# Nanobody mutations at the interface with RaiA

The target is the bacterial ribosome-associated translation inhibitor RaiA.

Target sequence: MKLTITSRHFKAGEELESLVREALEHVRSFHDGVIGADVVLERANNACSAEFVLKLNGKTLVAKETAEDFFKAIHGAREALVRQIRKLKTKEQRWER

Starting nanobody sequence: QVQLVESGGRLVQTGGSLRLSCAASGDTSRTLAYGWFRQAPGKEREFVAAINVKDGSTYYADSVAGRFTISRDNAKNTVALQMNSLKPEDTAIYYCAALSLTRTGDLKFYWGQGTQVTVSS

In silico complex, binder last:
Amino acid sequence: MKLTITSRHFKAGEELESLVREALEHVRSFHDGVIGADVVLERANNACSAEFVLKLNGKTLVAKETAEDFFKAIHGAREALVRQIRKLKTKEQRWER
Amino acid sequence: QVQLVESGGRLVQTGGSLRLSCAASGDTSRTLAYGWFRQAPGKEREFVAAINVKDGSTYYADSVAGRFTISRDNAKNTVALQMNSLKPEDTAIYYCAALSLTRTGDLKFYWGQGTQVTVSS
């Protein structure tokens, strides 16, 4: 899986990258077709945000969450992606028949 | 600014339980969250669990969800990790972490020295 992590207005360390990788492996377990992700982490206005742009074959799913800390923001974004994947897989199964 | 000291790591049998503790000291007034990470031999350090200081929300890696519980004692500035139903793959050095604002407003992780957990077959 191709992964790009960008941090804005702060320096993300190995800690946040580990958290992002764990979140993406969780998301990837719901769909074999995940080929990559672009993740933007930002600290601004006393808030932490995480935006995941998930790449599948011919489709893109986006989730962005803002919270008090990055654990909460990243967890929220991964859960939003899982919900979108579940909806997408139901649609795909219909078309495959 | 934030010092963290872990304790409680030891050898346990598969299926057993263990409680890790982390004492936080120094300027903890700017800490946003506490967490546990672990590192097994030959592997990268990985996220285990975290707790938000403001509202107490908890977050777990998939590999430990339902088996581990993170908790915090505000009065003693301690963070605990209750580990149940332990498996050999839980063997690692466990690190306590604090995500805090520095005095200049930068966001930084502070780390303890780690405590060894070994789960035997």

All structures and binding effects here are model predictions, and experiments might show something different.

## p.Ser57Asp and p.Leu107Tyr

In the starting nanobody, the first parent, Ser57 in CDR2 grazes target Lys72, and Leu107 in CDR3 rests on target Phe70. Relative to the parent, p.Ser57Asp with p.Leu107Tyr is predicted to strongly disfavor complex formation. The model cannot place this design reliably, so contacts offer no explanation. Neither mutation is kept.

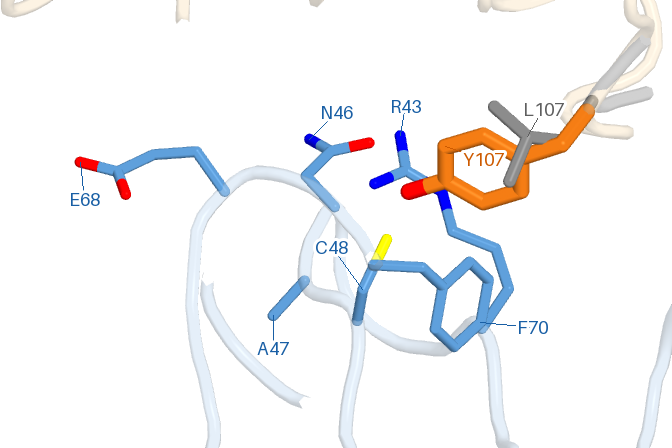
Binder p.Leu107Tyr overlaid on the parent's pose, with the old side chain gray, the new one orange and target residues, including Arg43, Glu68 and Phe70, blue. The close-ups each come from a single predicted structure, whose polar contacts are dashed; only those that persist from model to model count as bonds in the text.

## p.Asp106Met

Binder Asp106 in CDR3 has no stable contact with RaiA. What is modeled here is p.Asp106Met, and it appears to leave binding about the same. Methionine reaches target Lys11, while binder Trp111 loses its hydrogen bond to target Glu15, so gain and loss may cancel. The parent stays.

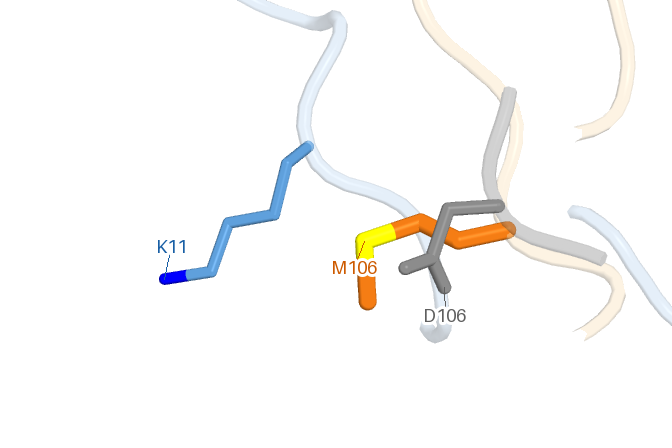
Binder p.Asp106Met beside target Lys11.

## p.Asp106Met and p.Phe109Leu

This design pairs p.Asp106Met with p.Phe109Leu, replacing a CDR3 ring that lies against target Glu15, Leu16 and Phe71. Its predicted grip on the target loosens sharply, and no dependable pose emerges. Since methionine alone is neutral, the smaller leucine appears poorly tolerated in this particular sequence. The pair is dropped.

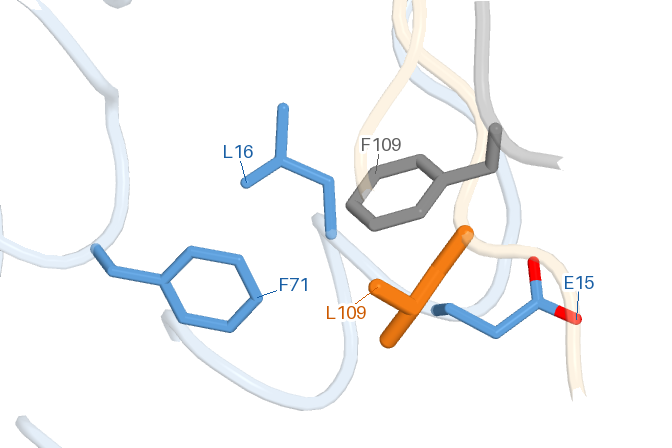
Binder p.Phe109Leu with target Glu15, Leu16 and Phe71.

## p.Asp55Gln

Binder Asp55 in CDR2 forms a salt bridge with target Lys72 but also sits near the like charge of target Glu68. The p.Asp55Gln design's computed grip is far looser than before, and its placement is uncertain. Glutamine may give up the salt bridge without supplying useful packing in return. The parent is retained.

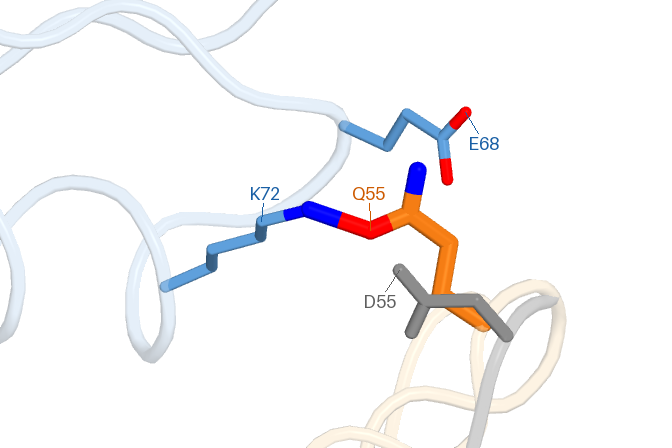
Binder p.Asp55Gln with target Glu68 and Lys72.

## p.Leu32Arg

Binder Leu32 in CDR1 only brushes target Arg43, Glu68 and Asp69. Relative to the parent, p.Leu32Arg seems to disfavor complex formation in the model. The arginine hydrogen-bonds to the backbone of target Asn46 and Glu68, and the backbone of binder Gly105 gains a bond to target Arg43. However, the new positive charge lies near that same Arg43, and repulsion may outweigh the added bonds. Leu32 stays.

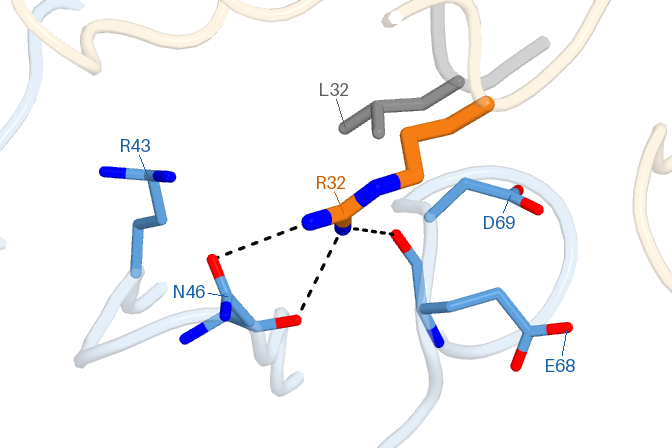
Binder p.Leu32Arg among target Arg43, Asn46, Glu68 and Asp69.

## p.Asp55Tyr and p.Ser57Gln

Both binder positions face target Lys72, Asp55 through its salt bridge and Ser57 through a faint contact. Modeled together, p.Asp55Tyr and p.Ser57Gln appear to enhance binding.

Tyr55 lies against target Glu68, and Gln57 packs against and hydrogen-bonds to target Lys72. Elsewhere, binder Phe109 gains contact with target Ala12, and binder Trp111 loses its bond to target Glu15. The pair plausibly replaces charge repulsion with packing while keeping the lysine engaged, though neither mutation can take the credit alone. This design becomes the parent.

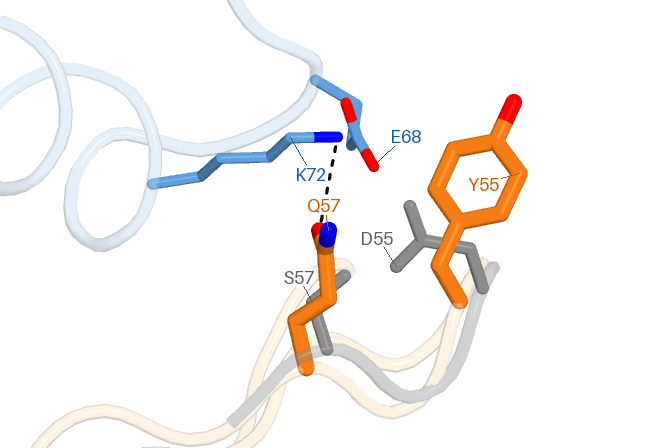
Binder p.Asp55Tyr and p.Ser57Gln with target Glu68 and Lys72.

## p.Asp106Met and p.Phe109Leu alongside Tyr55 and Gln57

In the new parent, Asp106 touches target Lys11, and Phe109 contacts target Ala12, Glu15, Leu16 and Phe71. With p.Asp106Met and p.Phe109Leu, the predicted grip loosens greatly. There is no trustworthy pose to show why, but the two CDR2 mutations together evidently do not rescue this pair. The parent stands.

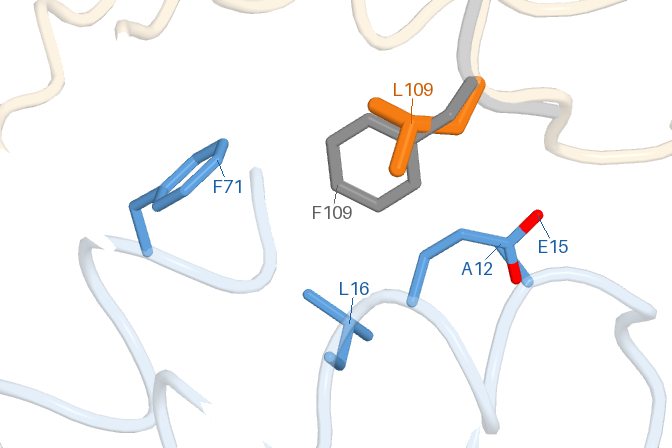
Binder p.Phe109Leu overlaid on the parent's pose, with target Ala12, Glu15, Leu16 and Phe71.

## p.Tyr59Leu and p.Lys108Arg

Binder Tyr59 in CDR2 lies across target Phe71, Lys72 and His75, while Lys108 in CDR3 skims target Ala12. With p.Tyr59Leu and p.Lys108Arg, the modeled grip is much looser than before. The complex is too uncertain to interpret. Loss of a broad ring against the target helix is a possible cause, but the two effects are not separated. Both mutations are discarded.

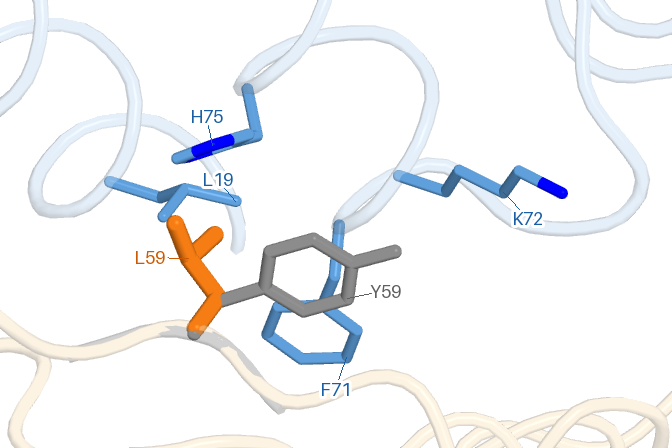
Binder p.Tyr59Leu overlaid on the parent's pose, with target Leu19, Phe71, Lys72 and His75.

## p.Lys54Arg and p.Tyr55Asp

In CDR2, Lys54 just reaches target Glu68, and Tyr55 rests against it. Relative to the parent, p.Lys54Arg with p.Tyr55Asp is predicted to leave complex formation essentially unaffected.

Arg54 forms a salt bridge with target Glu68, and Asp55 restores the one with target Lys72. However, Arg54 also brings positive charge near that lysine, and binder Gln57 stops packing against it. With opposite target charges so close together, attraction to one may be offset by repulsion from the other. The parent is unchanged.

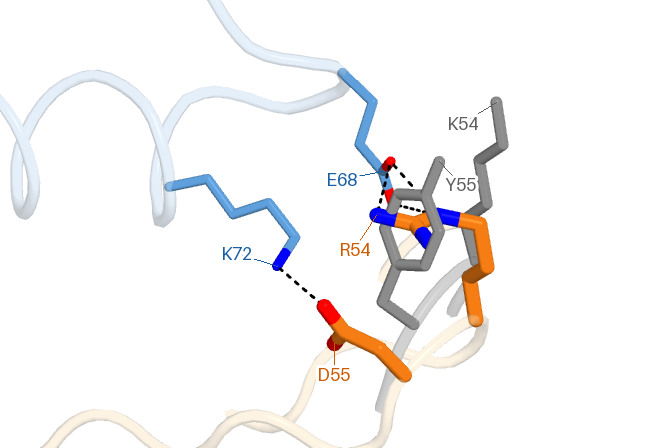
Binder p.Lys54Arg and p.Tyr55Asp with target Glu68 and Lys72.

## p.Phe109Asn

Binder Phe109 sits among target Ala12, Glu15, Leu16 and Phe71. The mutation modeled here is p.Phe109Asn, and it appears to impair binding severely. No reliable pose results, but a small polar amide is probably a poor match for this largely nonpolar patch. It is not carried forward.

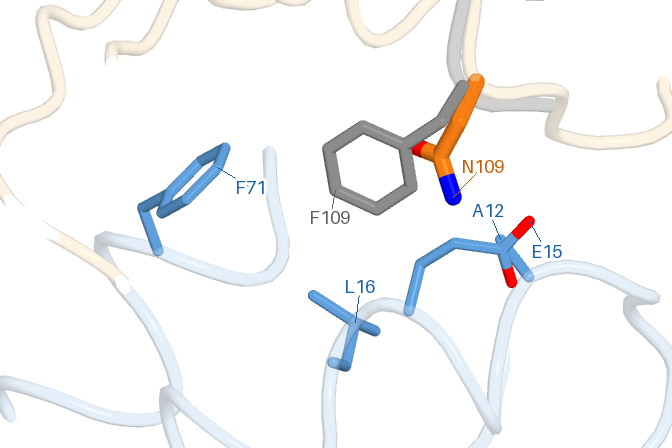
Binder p.Phe109Asn overlaid on the parent's pose, with target Ala12, Glu15, Leu16 and Phe71.

## p.Asn52Ser and p.Tyr55Gly

Binder Asn52 in CDR2 hydrogen-bonds to target Glu68 and Asp69, and both it and Tyr55 pack against that glutamate. With p.Asn52Ser and p.Tyr55Gly, the computed grip loosens.

Ser52 keeps only the bond to target Asp69, and Gly55 makes no lasting contact. Binder Gln57 lets go of target Lys72, and binder Asp62 loses its salt bridge with target Arg78. The shorter side chains likely leave CDR2 less well supported, despite some new framework contacts. The parent is kept.

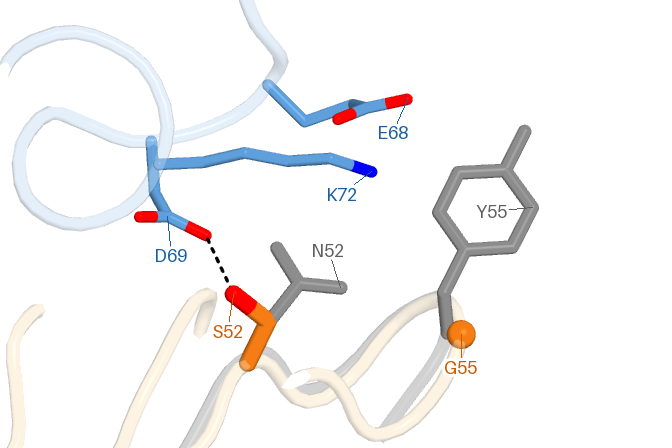
Binder p.Asn52Ser and p.Tyr55Gly with target Glu68, Asp69 and Lys72.

## p.Leu99Met and p.Leu107Lys

In CDR3, Leu99 contacts target Phe70 and Phe71, and Leu107 contacts target Arg43 and Phe70. With p.Leu99Met and p.Leu107Lys, the predicted grip is far looser than before. The model settles on no convincing arrangement. Lysine may be unwelcome beside an arginine and a nonpolar ring, although methionine could also contribute. Neither is adopted.

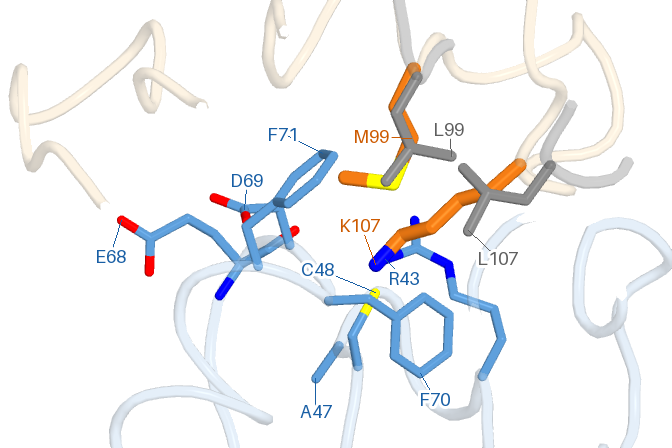
Binder p.Leu107Lys and p.Leu99Met overlaid on the parent's pose, with target residues including Arg43, Phe70 and Phe71.

## p.Gln57Ser and p.Phe109Leu

Binder Gln57 holds target Lys72, while Phe109 touches target Ala12, Glu15, Leu16 and Phe71. Relative to the parent, the reversion p.Gln57Ser combined with p.Phe109Leu seems to favor complex formation in the model.

The pose shifts. Ser57 hydrogen-bonds to target Glu68, and Leu109 trades target Ala12 for Leu19 while keeping the other partners. In the binder framework, Phe37 reaches target Leu19, Glu44 meets target His26, and Arg45 forms a salt bridge with target Glu22, while Phe47 leaves target Ser18, Leu19 and Phe71. Leucine may suit this altered seating, which would make its value depend on the rest of the sequence. Both mutations enter the new parent.

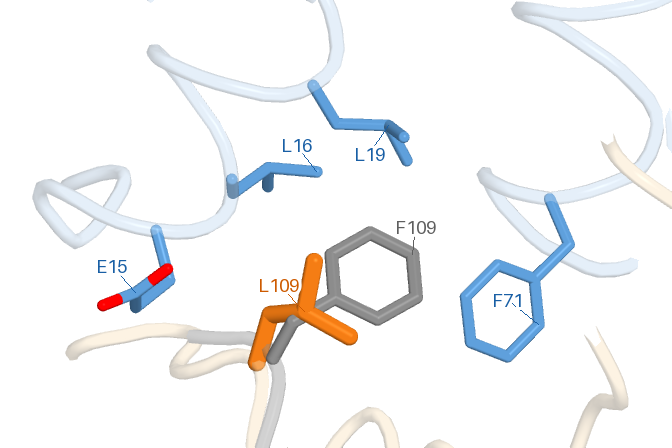
Binder p.Phe109Leu with target Glu15, Leu16, Leu19 and Phe71, the old binder overlaid on the new pose.

## p.Tyr55Arg and p.Tyr59Phe

Binder Tyr55 leans on target Glu68, and Tyr59 on target Lys72 and His75. This design models p.Tyr55Arg with p.Tyr59Phe, which appear to impair binding. Both replacements keep the same packing partners, and Arg55 gains no salt bridge. Binder Asn52 loses its bond to the backbone of target Glu68, while binder Leu101 gains contact with target Arg43. The lost bond may matter, but the contacts give no clear explanation. Both tyrosines stay.

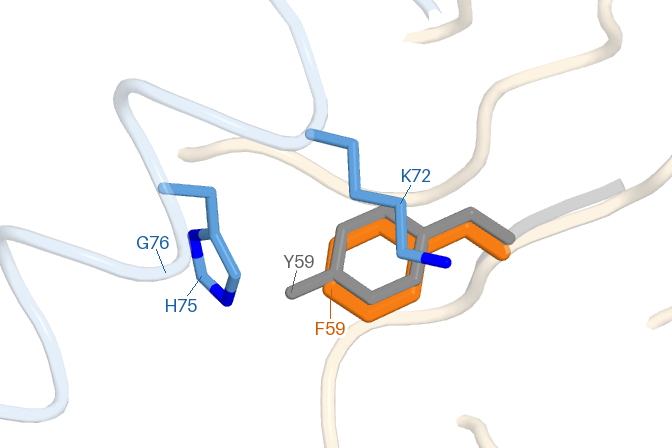
Binder p.Tyr59Phe with target Lys72, His75 and Gly76.

## p.Leu99Met and p.Leu109Arg

Binder Leu99 touches target Phe70 and Phe71, and Leu109 nestles against target Glu15, Leu16, Leu19 and Phe71. With p.Leu99Met and p.Leu109Arg, the expected grip loosens drastically, leaving no credible pose. Burying a charge at position 109 is a likely cost, although p.Leu99Met has not been examined alone. The pair is set aside.

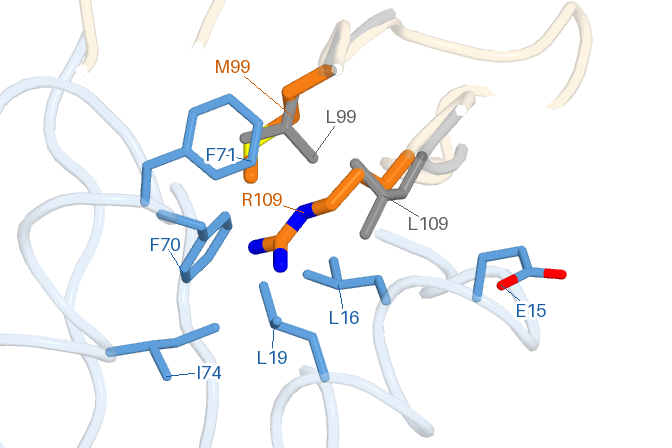
Binder p.Leu109Arg and p.Leu99Met overlaid on the parent's pose, with target residues including Leu16, Leu19, Phe70 and Phe71.

## p.Ser57Tyr and p.Tyr59Asp

Binder Ser57 hydrogen-bonds to target Glu68, and Tyr59 covers target Lys72 and His75. With p.Ser57Tyr and p.Tyr59Asp, the modeled grip is much looser than before. New contacts cannot be assigned with confidence. Crowding at position 57, loss of the ring at 59, or both could be responsible. The parent remains.

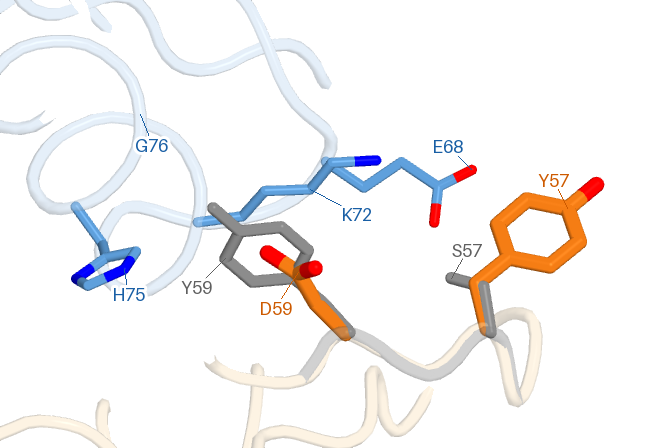
Binder p.Tyr59Asp and p.Ser57Tyr overlaid on the parent's pose, with target Glu68, Lys72, His75 and Gly76.

## p.Asp106Met alongside Tyr55 and Leu109

Binder Asp106 rests against target Lys11. Relative to this parent, p.Asp106Met is predicted to favor complex formation. Met106 contacts both Lys11 and Gly13 in the target loop, and binder Leu99 gains contact with target Leu16. The shifted pose may let the longer nonpolar side chain lie along the loop more fully than it does in the starting nanobody. The mutation is kept.

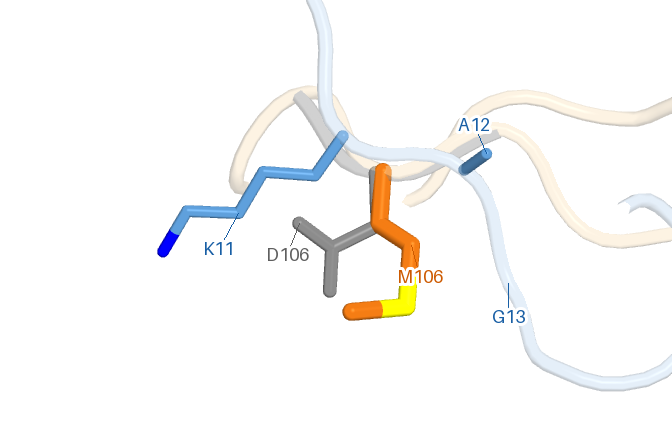
Binder p.Asp106Met with target Lys11, Ala12 and Gly13.

## p.Asp55Tyr, p.Asp106Met and p.Phe109Leu together

The best design overall carries these three mutations. It has a confidently modeled interface and is predicted to bind far better than the starting nanobody.

Final sequence: QVQLVESGGRLVQTGGSLRLSCAASGDTSRTLAYGWFRQAPGKEREFVAAINVKYGSTYYADSVAGRFTISRDNAKNTVALQMNSLKPEDTAIYYCAALSLTRTGMLKLYWGQGTQVTVSS

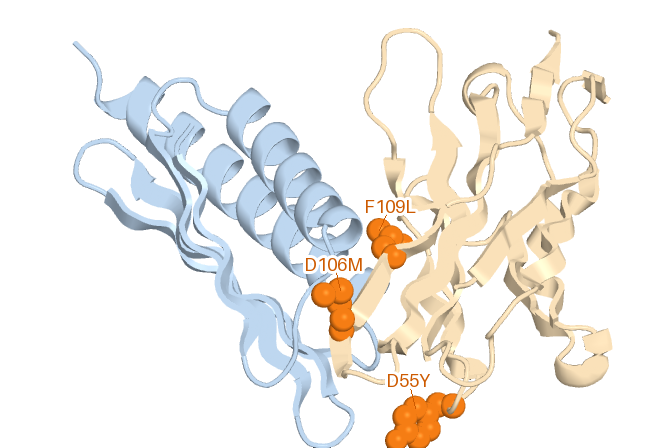
The whole final complex, with RaiA pale blue, the nanobody pale orange and side chains that differ from the start as orange spheres.

## What the predictions favor against RaiA

The predictions favor a nonpolar core around target Phe70, Phe71, Leu16 and Leu19. Binder Leu99, Leu107 and Leu109 supply it, supported by Ala33, Phe37, Ala50 and Ala97. Beside this core, binder Met106 covers target Lys11 and Gly13, whose backbone hydrogen-bonds to that of binder Leu107.

In CDR2, they favor tyrosine at 55 against target Glu68, Asn52 and a small polar Ser57 bonding to that same residue, and tyrosine at 59 across target Lys72 and His75. These choices are coupled to CDR3. The two earlier designs with Met106 and Leu109 each differ from the final one at a single position, having Asp55 or Gln57, yet both are predicted to bind far worse.

The models argue against a polar side chain at binder position 109, glutamine at 55 and arginine at 32 near target Arg43. On the less direct evidence of paired mutations, they also discourage positive charge at 107 or 109, replacing Tyr59, and shortening positions 52 and 55 together.